The target is an HD/PDEase domain-containing protein from Pseudomonadota.

Target sequence: MHGKQQRKYTGEPYVLHCLEVARTVADVGGTPTMIVAALLHDVIEDTEATIEDVRAAFGEDIAQGVAWLTDASRPEDGNRAIRKAIDRAHLARAPAEMKTVKLADVISNTRSIVEHGDGFARVYLREISSLLEVLTEGDPALLRLAQAEVERGTAKWLT

Starting nanobody, numbered sequentially along the chain: EVQLVESGGGLVQPGGSLRLSCAASGFNFRPWDMSWVRQAPGKGLEWIGRIDYYGRTGYNPSLQSLVTISRDNSKNTLYLQMNSLRAEDTATYYCARDDGSIDDDGDYWGQGTTVTVSS

In silico complex, binder last:
């Protein structure tokens, strides 16, 4: 589903991002459900697939995990700031396991934007700083890593 | 420098179609959310729609059946297709880049292209 897609900020093959996120989750002892959710975390946004398709192929637990990781907002809901607030509120209600998966996602994306970013890095770093505030129930080691990456990016791009 | 340049406006008859373009330069276009907005003479700004990185679109409900927004990241270009145009669609059409700030205004806007719908 993601074979030709490129990462939003750098143009690298998107499948490598998904594999990196899944590896990070596995490294902290994530369950099989968490690892599969990490592999599929953007599938609804990036493809024609629906949550029902995920449920049919992978079962309810994985479908629910992917649902927590999928943006709740739609483009008609408002500008980017409004939409990101909606999505942040959605993730705030997620189980700790899915917050851990999202932390792995944040680490991968933040490293990429800090290393390869441009003017959009400022937009990203503001948004991610707010997102981390609702992910504190996730894996503590990943939370520390995500915070460190954001601090590094902020020093580079916001000062 | 960041630039957004709209083109494709002009005179068109009622019932006609028109495709507007917005050429972006001076920044990495790919990750940015983009919008189309219009202003009829003597009126305020009216949001037409937006498109995100994934190509997901959202439209003003009153215009949804008449417009389609698309983007071509390889050409750094945003498009607005308008169909079944009416006199009330006469306006200056702007594209805008969304920086994620709290207010509704984008951080950069084009100078606009004028569409006149008249027989």
């Amino acid at each position: 589903m993601h074979g030709k897609q490129q990462r939003k900020y750098t143009g690298e093959p998107y499948v490598l991002h998904c594999l990196e996120v899944a590896r990070t989750v596995a490294d902290v002892g994530g369950t099989p459900t968490m690892i599969v959710a990490a592999l599929l975390h953007d599938v609804i946004e990036d493809t024609e697939a629906t949550i029902e398709d995920v449920r049919a192929a992978f079962g309810e637990d994985i479908a629910q995990g992917v649902a927590w990781l999928t943006d709740a907002s739609r483009p008609e809901d408002g500008n980017r700031a409004i939409r990101k607030a909606i999505d942040r509120a959605h993730l705030a209600r997620a189980p700790a396991e899915m917050k851990t998966v999202k932390l792995a996602d944040v680490i991968s994306n933040t490293r990429s934007i800090v290393e390869h970013g441009d003017g959009f890095a400022r937009v990203y770093l503001r948004e991610i700083s707010s997102l981390l505030e609702v992910l504190t129930e996730g894996d503590p080691a990943l939370l520390r890593l995500a915070q460190a990456e954001v601090e590094r990016g902020t020093a580079k791009w916001l000062t | 420098e960041v630039q957004l340049v709209e083109s494709g406006g002009g005179l068109v008859q009622p019932g006609g179609s028109l495709r507007l373009s917005c050429a972006a330069s001076g920044f990495n276009f790919r990750p940015w959310d983009m919008s189309w907005v219009r202003q009829a003479p003597g009126k305020g700004l009216e949001w037409i729609g937006r498109i995100d990185y994934y190509g997901r679109t959202g439209y003003n409900p009153s215009l949804q059946s008449l417009v389609t927004i698309s983007r071509d990241n390889s050409k750094n270009t945003l498009y607005l297709q308008m169909n079944s145009l009416r006199a009330e669609d006469t306006a200056t059409y702007y594209c805008a880049r969304d920086d994620g700030s709290i207010d509704d205004d984008g951080d950069y806007w084009g100078q606009g292209t004028t569409v006149t719908v008249s027989s």

Every structure and outcome described here comes from computational prediction, and none from experimental measurement.

The first round makes three mutations in the binder: P to F at position 31 in CDR1, and Y to D at position 53 and R to F at position 56 in CDR2. Predicted affinity is far lower. Originally, P31 rests against target K8, Y9 and F120, Y53 meets target K8 and the Q6 backbone, and R56 forms a salt bridge with target D71 while lying against P75. The variant cannot be placed reliably, and no single mutation can be blamed.

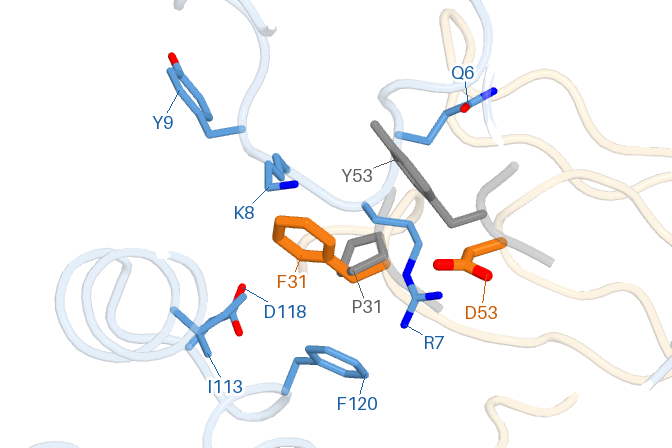
P to F at position 31 and Y to D at position 53, with old side chains gray, new ones orange and target residues, including Q6, K8, Y9 and F120, blue. Only one of the repeated predictions is pictured each time, with dashes for its possible hydrogen bonds; the text counts only contacts that most of the models share.

Round two changes I to T at position 102, in CDR3, and predicted affinity is higher. The isoleucine only grazes target N79 and A81, whereas the threonine makes a backbone hydrogen bond to N79. Since this bond uses the main chain, the smaller, polar side chain may help indirectly, by letting the loop settle. T102 is carried forward.

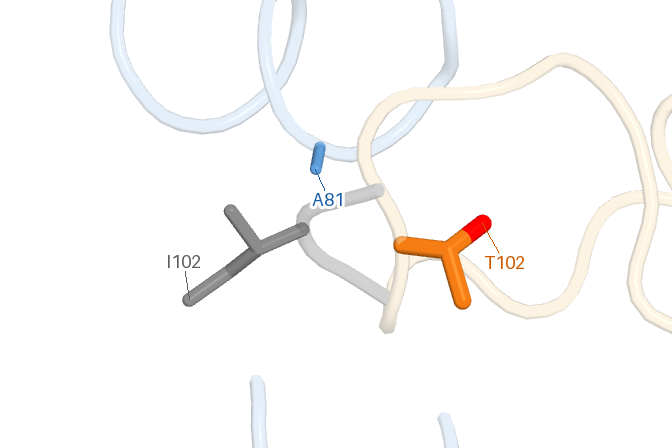
I to T at position 102, beside target A81.

Round three combines Y to K at position 54, D to W at position 98 and D to N at position 104, giving much lower predicted affinity. In the running best, Y54 lies against target E45 and D46, D98 hydrogen-bonds to the target R80 backbone, and the D104 backbone bonds to target N79. No dependable complex emerges for the variant. Tryptophan may crowd R80, but its effect is not isolated.

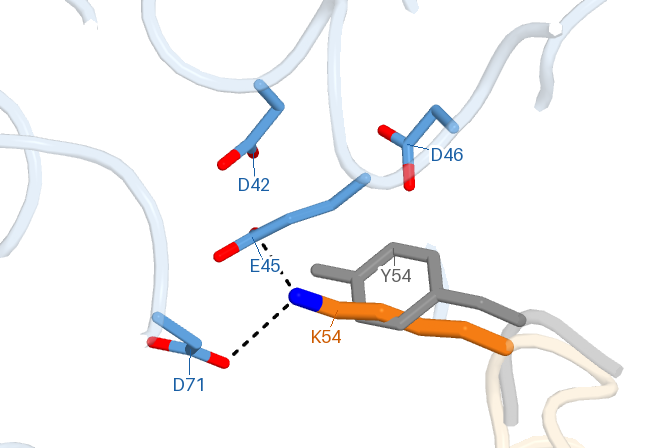
Y to K at position 54, with target D42, E45, D46 and D71.

With D to Q at position 99, round four has lower predicted affinity. Binder D99 skims target R80, V123 and R126, and glutamine skims only V123. Elsewhere in CDR3, T102 and D104 lose their backbone bonds to target N79, while D98 and D104 gain salt bridges to target R83 and R126, respectively. The loop appears to rearrange at a net cost.

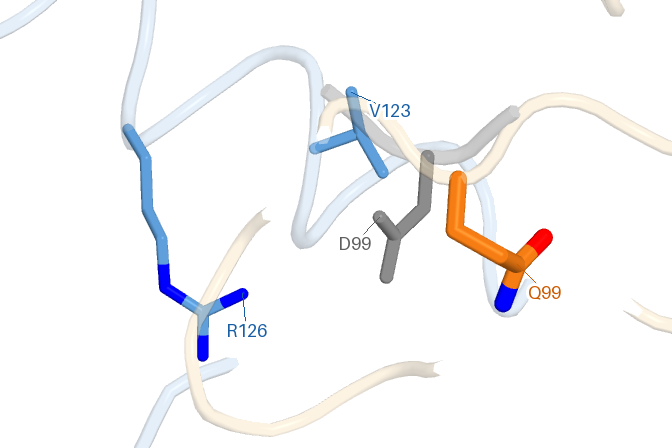
D to Q at position 99, near target V123 and R126.

Round five tries D to F at position 99, and predicted affinity falls far below that of the running best. The ring makes only glancing contact with target N79 and R80. Binder T102 again loses its bond to N79, and packing is lost between binder R50 and target G78 and between binder D98 and target R80. New contacts, including a bridge from D98 to target R83, do not compensate, suggesting that D99 matters for loop shape.

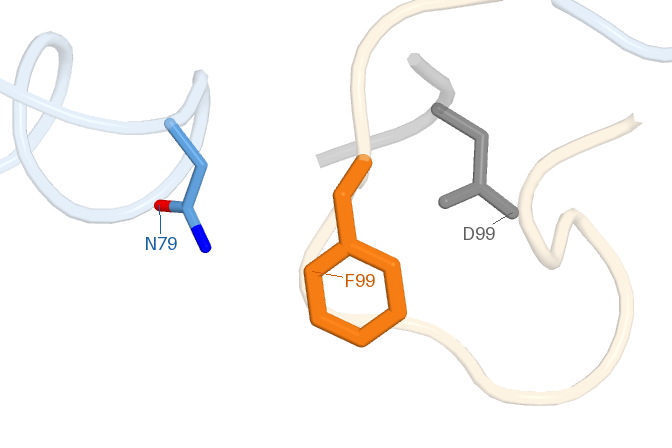
D to F at position 99, near target N79, with the old binder superimposed on the new pose.

In round six, R to N at position 50 leaves predicted affinity far lower. This CDR2 arginine lies against target P75 and G78 and hydrogen-bonds to their backbones, despite the nearby positive charge of target R83. The variant has no trustworthy placement. Asparagine removes the like charge but is probably too short to reach those backbones.

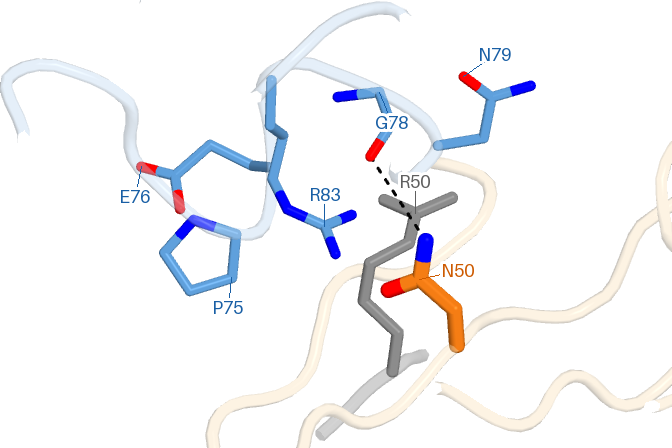
R to N at position 50, with target P75, G78 and R83.

Round seven substitutes D to E at position 98, yielding higher predicted affinity. Glutamate keeps the hydrogen bond to the target R80 backbone and adds a salt bridge to target R83. The backbone bonds from binder T102 and D104 to target N79 disappear, as does the packing of binder R50 against target G78. Aspartate also reaches R83 in the position 99 variants, so the extra methylene may help by allowing a better geometry. E98 joins T102 in the running best.

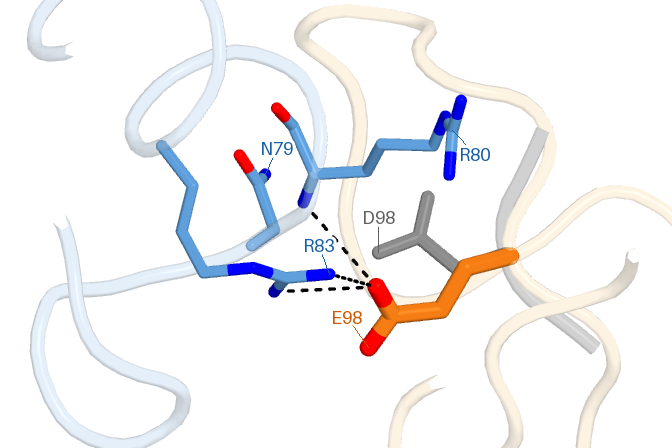
D to E at position 98, with target N79, R80 and R83.

Round eight, T to S at position 57, leaves predicted affinity essentially unchanged. Either residue sits at the fringe of target P75 and E76, so the threonine methyl group seems to contribute little. A backbone bond from binder N28 to target D118 is lost without evident cost. The running best retains T57.

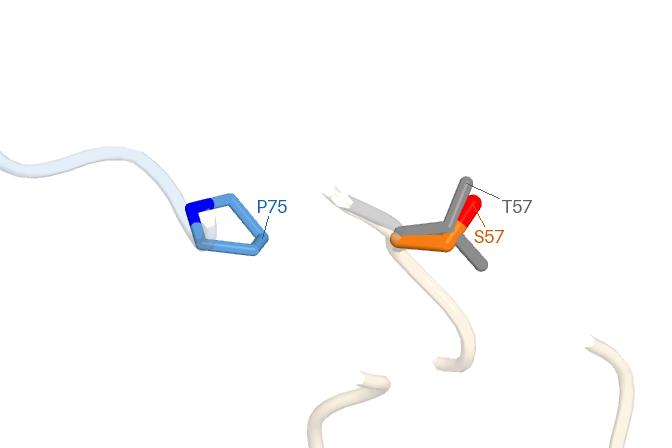
T to S at position 57, beside target P75.

R to M at position 56, in round nine, gives far lower predicted affinity. In the running best, R56 leans on target P75, although its earlier bridge to D71 is absent from this model. Methionine could offer similar packing, yet the variant finds no convincing position, which suggests that the charged tip of arginine matters too.

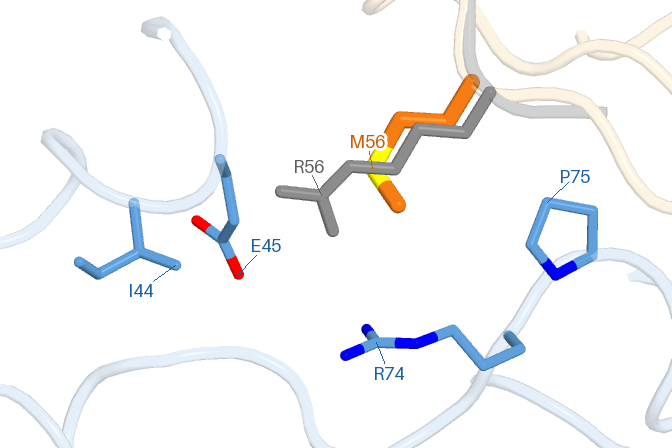
R to M at position 56, with target I44, E45, R74 and P75.

Round ten brings together R to I at position 56, G to Y at position 58 and E to D at position 98. Predicted affinity is much lower. The mutations replace the arginine against target P75, add a ring where glycine lightly meets target P75 and E76, and shorten the acid that bridges to target R83. Any could contribute, and the modelled complex is too uncertain to distinguish them.

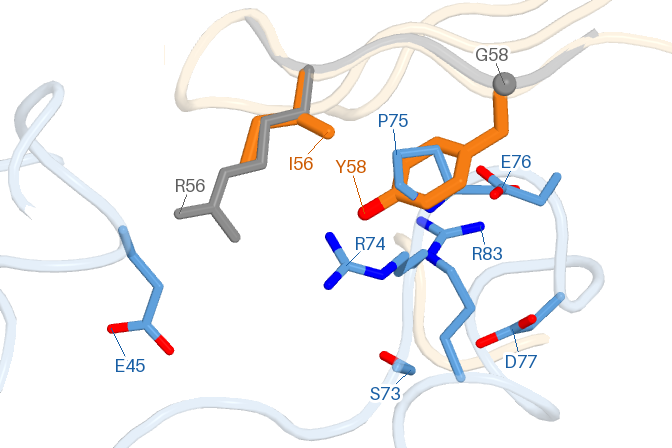
R to I at position 56 and G to Y at position 58, overlaid on the earlier design's pose near target P75, E76 and R83.

Round eleven changes E to S at position 98, and predicted affinity drops steeply. Serine has neither the charge to pair with target R83 nor the reach of glutamate toward the R80 backbone. The variant has no well-defined placement, consistent with this acid serving as an anchor.

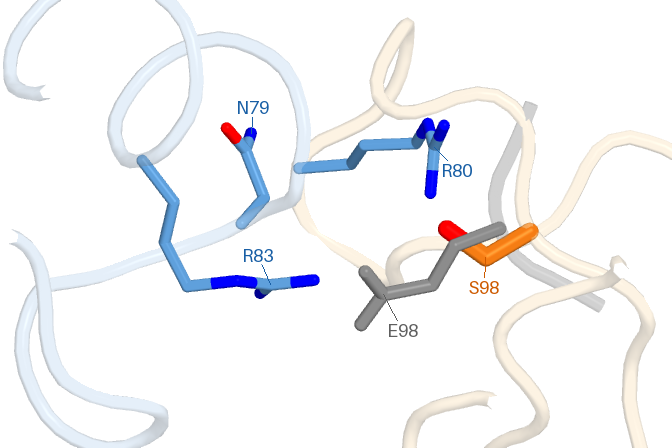
E to S at position 98, with target N79, R80 and R83.

For R to Y at position 56, in round twelve, predicted affinity is far lower. Aromatic rings often stack well on proline, but tyrosine in place of the arginine against target P75 produces no credible complex. A neutral ring may be a poor match for a site near the acidic target residues E45 and D71.

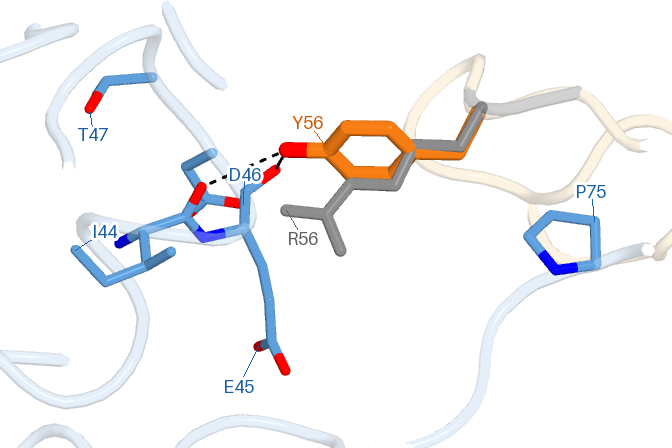
R to Y at position 56, with target E45, D46 and P75.

Round thirteen introduces R to F at position 30, P to L at position 31 and Y to H at position 53. Together they give higher predicted affinity. All three old residues touch target K8, with P31 also meeting Y9 and F120, and Y53 bonding to the Q6 backbone. Afterwards, F30 has no persistent partner, H53 just brushes target R80, and L31 sits against target G117 and F120. Nonpolar packing by leucine is a plausible benefit, but no variant tests it alone. All three mutations are kept.

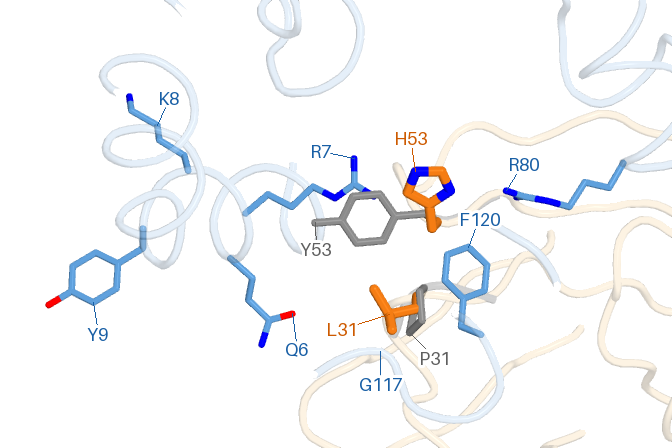
P to L at position 31 and Y to H at position 53, with target K8, R80, G117 and F120.

In round fourteen, G to I at position 100 results in far lower predicted affinity. The binder's glycine lies just within reach of target R80, A81, V123 and E127, while isoleucine holds no consistent contact. Such faint contacts hardly explain the loss. The loop may need the small size or backbone freedom of glycine.

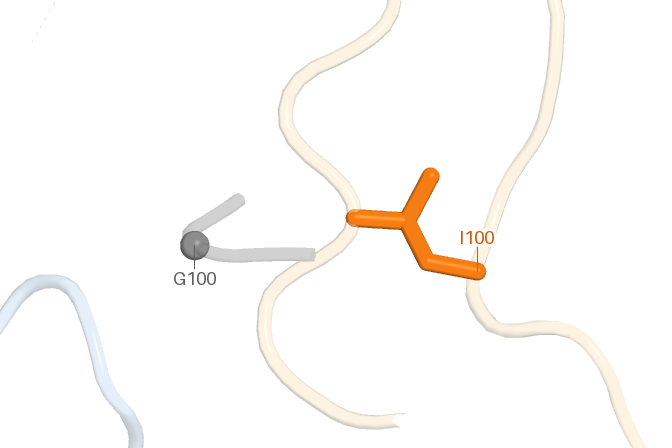
G to I at position 100, with the old binder superimposed on the new pose and no target residue near enough to draw.

Round fifteen makes the mutation D to Q at position 33, and predicted affinity is much lower. Binder D33 forms salt bridges with R80 and R83 on a target helix. Glutamine can hydrogen-bond but cannot offset their charge, which probably explains why the variant is not placed with any certainty.

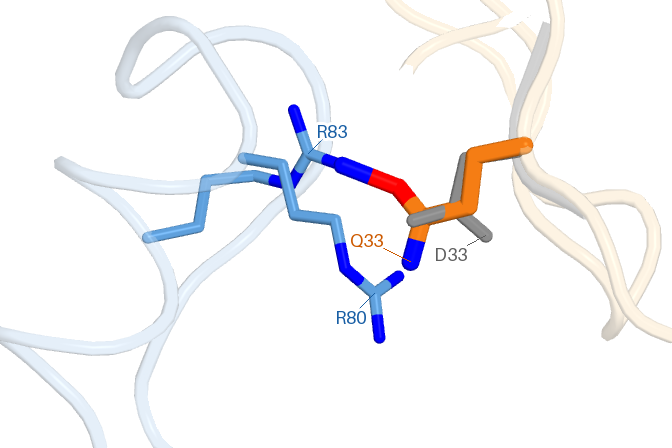
D to Q at position 33, with target R80 and R83.

Round sixteen, R to G at position 56, sharply lowers predicted affinity. Here the running best shows R56 both bridging to target D71 and resting on P75, whereas glycine retains only a trace of the P75 contact. Together with the methionine and tyrosine results, this suggests that the site favors a long, positively charged side chain.

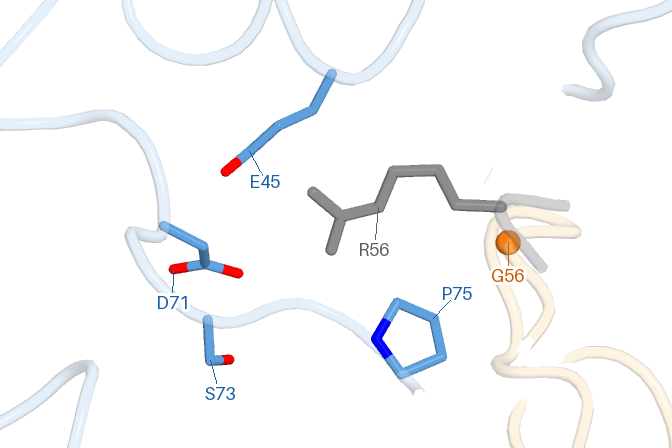
R to G at position 56, with target E45, D71, S73 and P75.

The best design of the series carries F30, L31, H53, E98 and T102. Its predicted affinity is far higher than that of the start, and its interface is modelled with moderate confidence.

Final sequence: EVQLVESGGGLVQPGGSLRLSCAASGFNFFLWDMSWVRQAPGKGLEWIGRIDHYGRTGYNPSLQSLVTISRDNSKNTLYLQMNSLRAEDTATYYCAREDGSTDDDGDYWGQGTTVTVSS

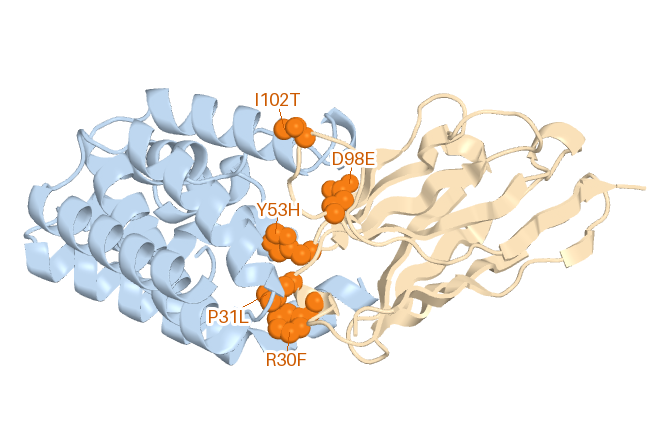
The whole final complex, with the target pale blue, the binder pale orange and side chains that differ from the start as orange spheres.

The predictions favor a binder that presents acids to target R80 and R83: aspartate at position 33, and glutamate in preference to aspartate at position 98. They also favor arginine at binder positions 50 and 56, the former reaching the backbone of target P75 and G78, and the latter lying on P75 within range of D71. Binder L31 and W32 supply nonpolar packing around target F120, and Y54 lies against target E45 and D46, although none of these is tested alone. L31 is supported only in combination with F30 and H53.

In CDR3, the predictions prefer threonine to isoleucine at position 102, and they favor keeping D99 and G100 despite their sparse contacts. Position 57 in CDR2 accepts serine as readily as threonine. The changes to avoid are neutral replacements for the acids at positions 33, 98 and 99, loss of the arginine at position 50 or 56, and bulky hydrophobic side chains at positions 99 and 100.